A phenylalanine on a helix of the target, a phosphoribosyltransferase from Rhodococcus, lay at the center of the site addressed by this 79-residue minibinder. All structures and binding effects described here were computed, not measured.

Target sequence: MAERIGANGFSPQYIVAIQYGAFVPAAELAKHFRVPVLHVEVTLMSSGDVPVCTGVELRFDKELVAHSQIIVVDNTITTGKTLKMTLDEIGKVDGVDLVSCVVHRPSLNTPNYGSPDHLLFVSKKRVSPLLR

Starting binder sequence: HIFQDKEFREFLREEAEKIFRRLNIDLNILDQVMETIANAPGSDELYLMTMEFFGNVKKGPEEALERFKQKVAEDKASQ

Here is the predicted structure of the unmutated complex.
């Protein structure tokens, strides 16, 4: 994952981890690029079988990331709402260049709010480089 | 494999402690997770099981730990 991102000439200054499953891949990327991990907390409403993101809280000062290249990491994507809301909130900061990465997409779910820039695999396959 | 790197495991533990303290979760649970990771063979399966643990830890930390330990044990037995 990190090698593909680096091969595209993207050199992040921060890794933003969406709570909390993304912490593991975010830590791996942070060690690889030698950059800090920043955290985003989300509020989920559990209505039926699919939790829906209703809020995003950045656990860092927005000005810290101004004019930076950032990888935003989530472990799983279902509807894509969490990822979209996070990217939109960070995207309000001047000069940020965002790349999104998701480790896993369950095959029974179709994202309604867009897809990540990098997806490692769908639940039936270990490797699924849908975006490069 | 990244989990076989002691330096990475120490980094992961240190960062995870910040999460556990914010959520007021017993650090003994974190200690057991890190011990389980250290004693298991490094693999893509361990990576995914660890991600699942952290994804469920806020909702039910004791349940997430027991499920994680069970899955690691089942994976080891299948090898």
């Amino acid at each position: 994952m990190a090698e593909r991102i680096g091969a595209n000439g993207f050199s992040p200054q921060y890794i933003v981890a969406i709570q909390y499953g993304a912490f593991v891949p975010a830590a791996e990327l942070a060690k690889h690029f030698r950059v800090p991990v920043l955290h985003v907390e989300v509020t989920l409403m559990s209505s039926g079988d699919v939790p829906v993101c209703t809020g995003v809280e950045l656990r860092f000062d927005k000005e810290l990331v101004a004019h930076s290249q950032i990888i935003v990491v989530d472990n799983t994507i279902t509807t894509g709402k969490t990822l979209k809301m996070t990217l939109d909130e960070i995207g309000k900061v001047d000069g940020v260049d965002l790349v999104s990465c998701v480790v896993h997409r369950p095959s029974l779910n179709t994202p309604n709010y867009g897809s990540p820039d990098h997806l490692l695999f769908v639940s039936k396959k270990r490797v699924s480089p849908l975006l490069r | 494999h990244i989990f076989q790197d002691k330096e990475f495991r120490e980094f992961l533990r240190e960062e995870a402690e910040k999460i556990f303290r914010r959520l007021n979760i017993d650090l003994n649970i974190l200690d057991q997770v890190m011990e389980t990771i250290a004693n298991a063979p490094g693999s893509d399966e361990l990576y995914l099981m660890t991600m699942e643990f952290f994804g469920n830890v806020k909702k039910g930390p004791e349940e997430a730990l027991e499920r994680f330990k069970q899955k690691v044990a089942e994976d080891k037995a299948s090898q």

That phenylalanine, target F23, formed a largely nonpolar patch with Y20, V24, P25 and A27, bordered by the charged E28, K31, E41 and R59. The binder covered it with its first and third helices and its N-terminal loop. Each trial made one replacement in the best design so far and was judged against that design.

The first trial, L23Q, gave no predicted change in binding. In the binder's first helix, L23 had rested against target Y20. Glutamine kept that contact and hydrogen-bonded to Y20 and E41, but binder R22 lost its own bonds to those residues, so one set of polar interactions may simply have displaced another. Leucine stayed.

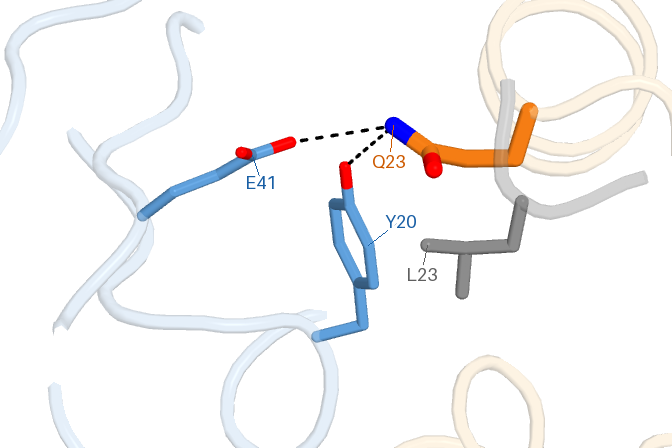
L23Q beside target Y20 and E41, with the old side chain in gray, the new one in orange and target residues in blue. The close-ups each come from a single predicted structure, whose polar contacts are dashed; only those that persist from model to model count as bonds in the text.

R22L was predicted to leave binding unchanged and was set aside. The arginine had made a hydrogen bond to target Y20 and a salt bridge with E41, while lying near the like-charged R59. Leucine only grazed Y20 and R59. Relief from repulsion may have offset the lost bonds, or those bonds may have contributed little.

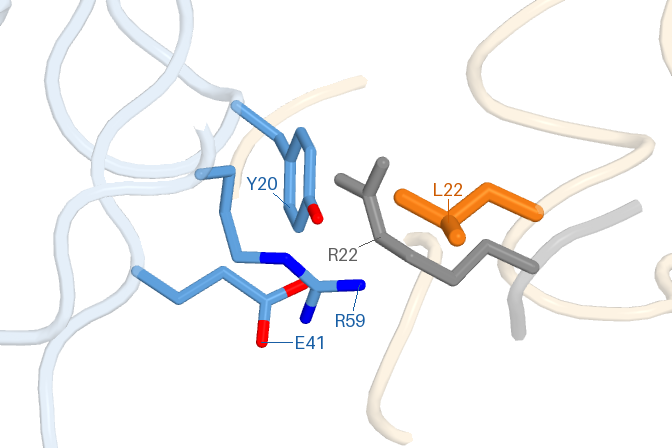
R22L with target Y20, E41 and R59.

Y47L, in the third helix, probably made no real difference to computed affinity. Tyrosine had lain against target V24, P25 and E28, hydrogen-bonding to the glutamate, whereas leucine reached only V24. New contacts elsewhere, including binder F54 with target Y20, may have compensated. Tyrosine was retained.

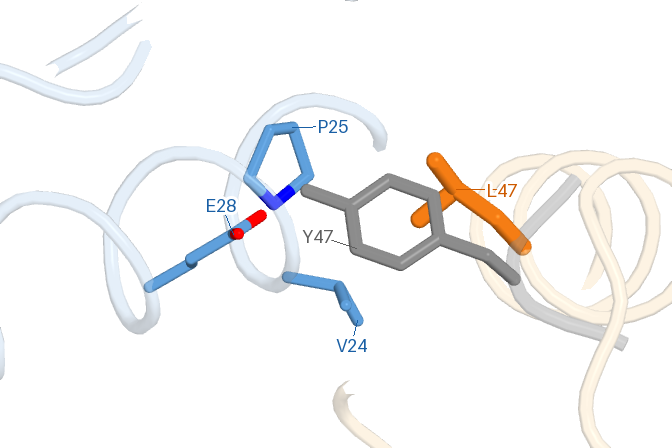
Y47L with target V24, P25 and E28.

L48Y appeared to improve modelled binding, and this variant became the best design so far. The third-helix leucine had touched target F121, while tyrosine met P129 in a loop near the target's C-terminus. A broad ring may have suited that surface better. The gain came even though binder R22 lost its salt bridge with target E41.

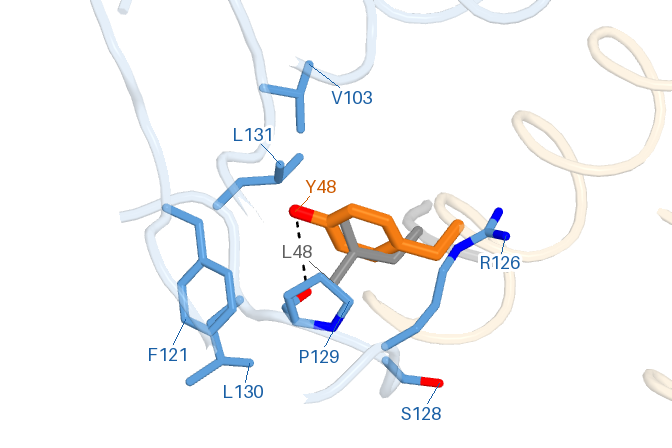
L48Y with target V103, F121 and nearby residues including P129.

For E45H, the predicted effect on complex formation was negligible, and it was not adopted. Neither side chain at this third-helix position made steady contact with the target, which probably explains why removing the charge mattered so little.

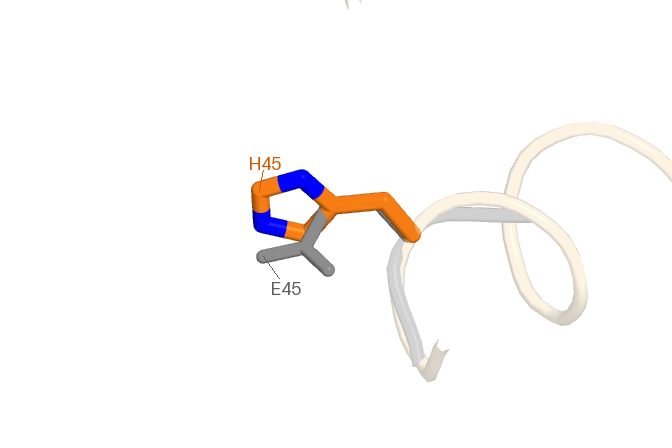
E45H, with the old binder laid onto the new pose and no target residue close enough to draw.

F54V gave a predicted weaker binder and was discarded. From the third helix, phenylalanine had pressed against target F23 and V24. Valine touched Y20 and F23, and binder T50 also lost contact with V24. The short, branched side chain probably covered less of the patch than the ring had.

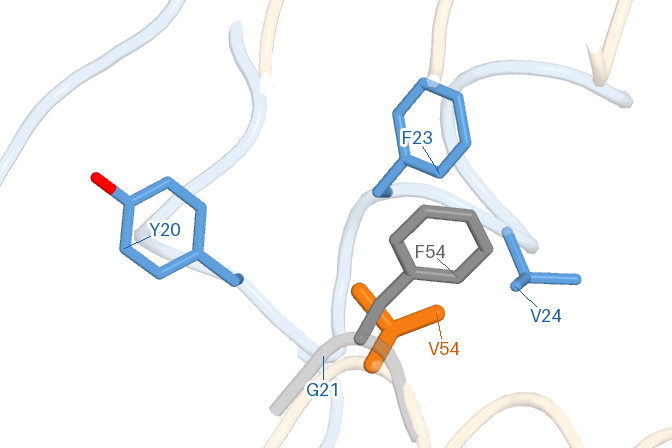
F54V with target Y20, G21, F23 and V24.

L12F was predicted to strengthen binding and was carried forward alongside L48Y. In the first helix, leucine had reached only target F23, but phenylalanine spanned F23, V24 and A27. The larger side chain apparently filled the nonpolar center more completely, although binder F54 gave up its contact with V24.

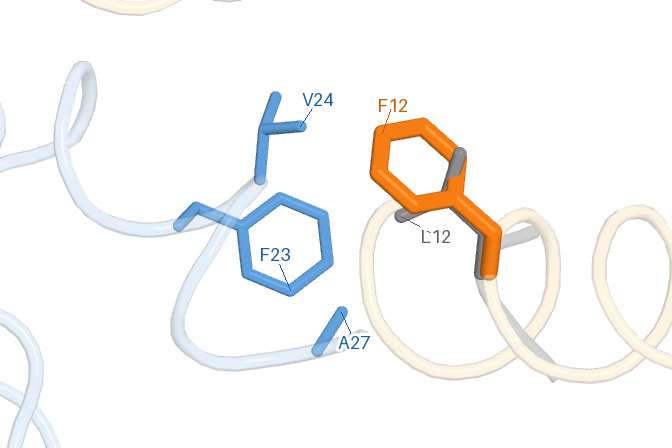
L12F with target F23, V24 and A27.

The likely reading of R22E was no real difference in predicted affinity. By this stage, the binder's arginine merely sat near target R59, and glutamate turned that pairing of like charges into a salt bridge. Such bridges often yield little at an interface's edge, where water competes for both partners. The replacement was not kept.

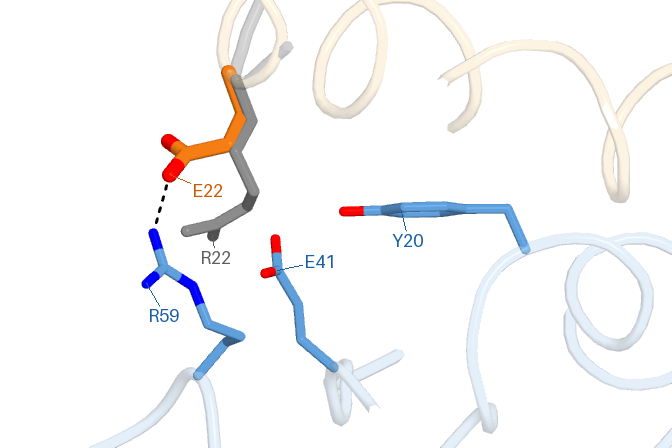
R22E with target Y20, E41 and R59.

E15R appeared to improve binding in the model and joined the best design so far. Both side chains lay against target F23 from the first helix, and a salt bridge between binder E7 and target K31 disappeared, so the contacts did not explain the gain. Arginine can stack its positively charged end on an aromatic ring, which offered one possible reason.

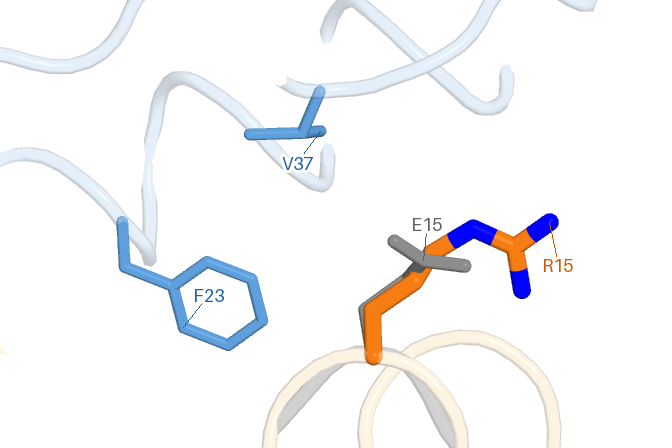
E15R with target F23 and V37.

The computed consequence of Y47F was a large loss in binding, and tyrosine stayed. Phenylalanine still touched target V24 and P25 but lacked the hydroxyl that had bonded to E28. Elsewhere, binder F54 left target Y20 and binder K58 lost its salt bridge with E41, while binder R22 gained hydrogen bonds to Y20 and H39. Leucine had also lacked the hydroxyl yet was tolerated in the starting design, so the damage may have reflected this wider rearrangement or the replacements adopted since.

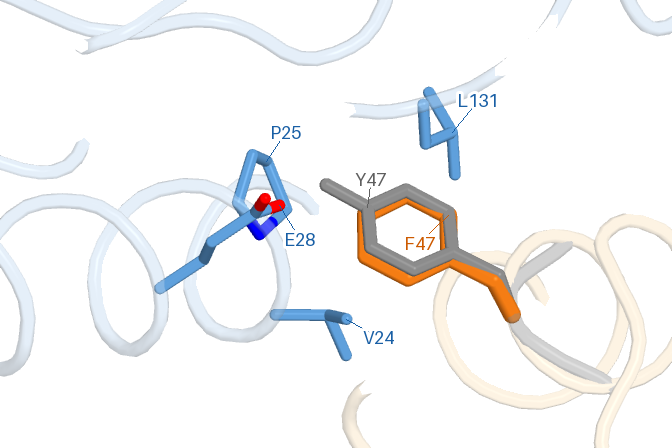
Y47F with target V24, P25, E28 and L131.

L23K produced a weaker binder by prediction and was dropped. Lysine preserved the contact with target Y20 and added a salt bridge with E41. Because neutral glutamine had been tolerated here, the cost may have come from partly burying a charge, or from placing it next to binder R22.

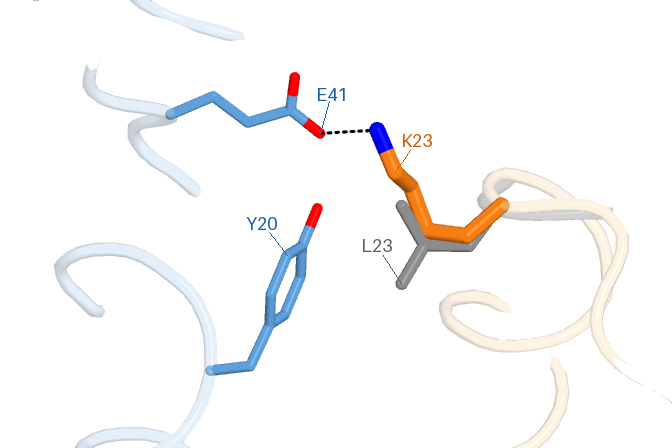
L23K with target Y20 and E41.

F3H was predicted to weaken binding greatly and was rejected. Phenylalanine in the binder's N-terminal loop had leaned on target V24, whereas the more polar histidine held no steady contact. The whole binder shifted, and its F54 lost target Y20, suggesting that the loop's hydrophobic ring had helped fix the orientation.

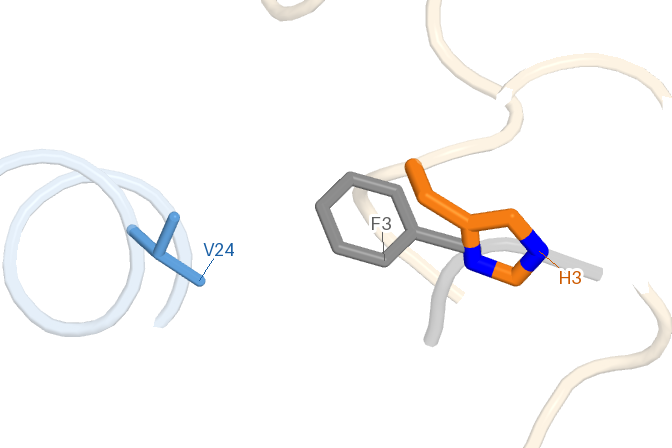
F3H with target V24.

F54L probably meant a loss in computed affinity, so it was left out. The phenylalanine now bridged target Y20 and F23, but leucine touched only Y20. Binder F12 also lost target A27, and binder A16 lost target F23. Hydrophobicity alone seemed insufficient without the ring's size and flat shape.

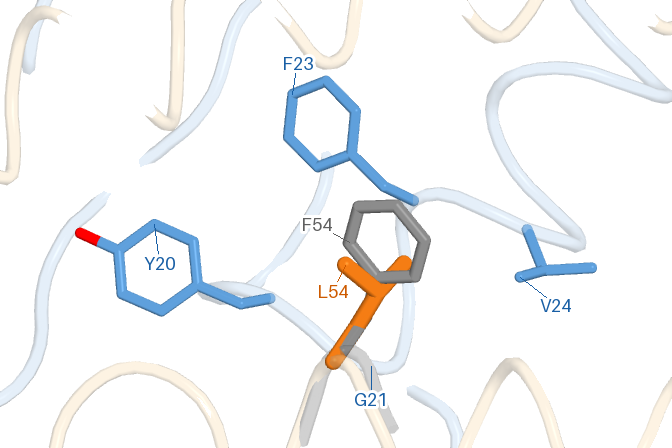
F54L with target Y20, G21, F23 and V24.

M49I appeared to have no effect on modelled binding, and methionine remained. Neither residue at this third-helix position steadily touched the target, consistent with a position outside the interface.

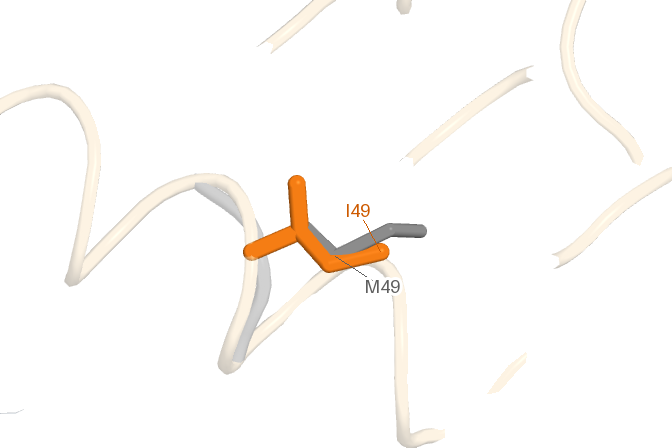
M49I, with no target residue close enough to draw.

When F54V was tried again, now with L12F/E15R present, its predicted consequence was a large loss. The phenylalanine had joined target Y20 and F23, and with valine no reliable binding arrangement emerged at all. The improved design apparently depended on this ring even more than its predecessor had, and phenylalanine was kept.

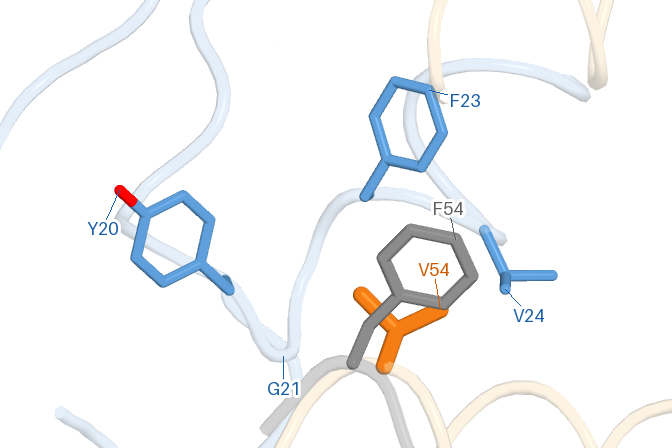
F54V in the design carrying L12F/E15R/L48Y, with target Y20, G21, F23 and V24.

F54A gave a far weaker predicted binder and was also discarded. Where the ring had met target Y20 and F23, alanine's methyl group scarcely brushed Y20 and G21, probably leaving a gap in the center of the interface.

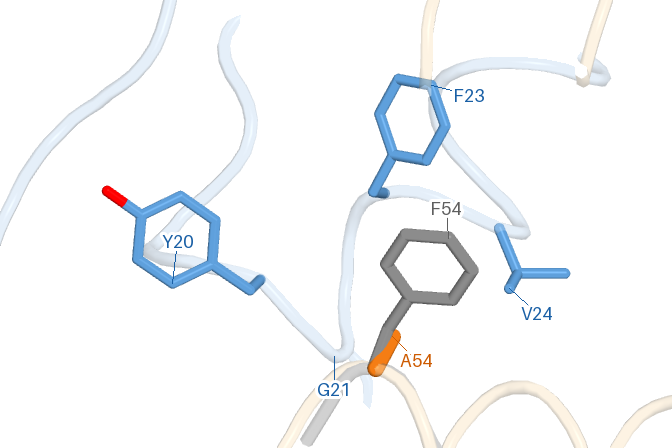
F54A with target Y20, G21, F23 and V24.

The best design overall carried L12F/E15R/L48Y. It was predicted to bind far better than the starting design, and its interface was modelled with confidence.

Final binder sequence: HIFQDKEFREFFRERAEKIFRRLNIDLNILDQVMETIANAPGSDELYYMTMEFFGNVKKGPEEALERFKQKVAEDKASQ

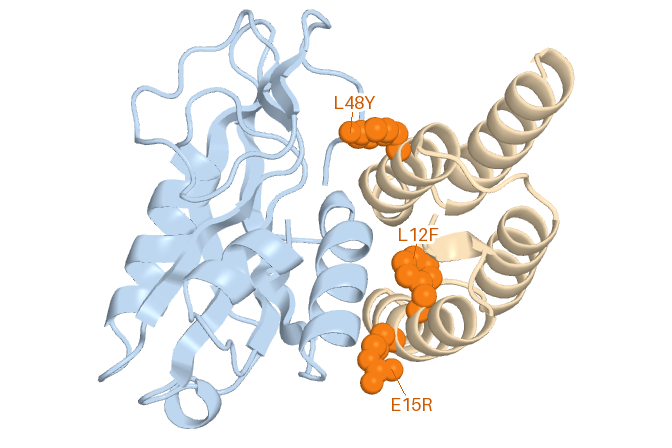
The final complex, with the target in pale blue, the binder in pale orange and side chains differing from the start as orange spheres.

For this target, the predictions favored broad aromatic coverage of the patch formed by Y20, F23, V24 and A27. That meant phenylalanine at binder positions 3, 12 and 54, with arginine at position 15 beside target F23. They also favored tyrosine at binder position 47, near target E28, and at position 48, whose partner in the final model was target V103. Binder F8, F11, I19 and M51 contributed further packing but were never varied.

The predictions argued against a smaller side chain at binder position 54, histidine at 3, phenylalanine at 47 and lysine at 23. New polar bonds from binder positions 22 and 23 brought no computed benefit, nor did replacements at 45 and 49, outside the interface. The modelled site rewarded close packing over its nonpolar center more than added charge pairs at its rim.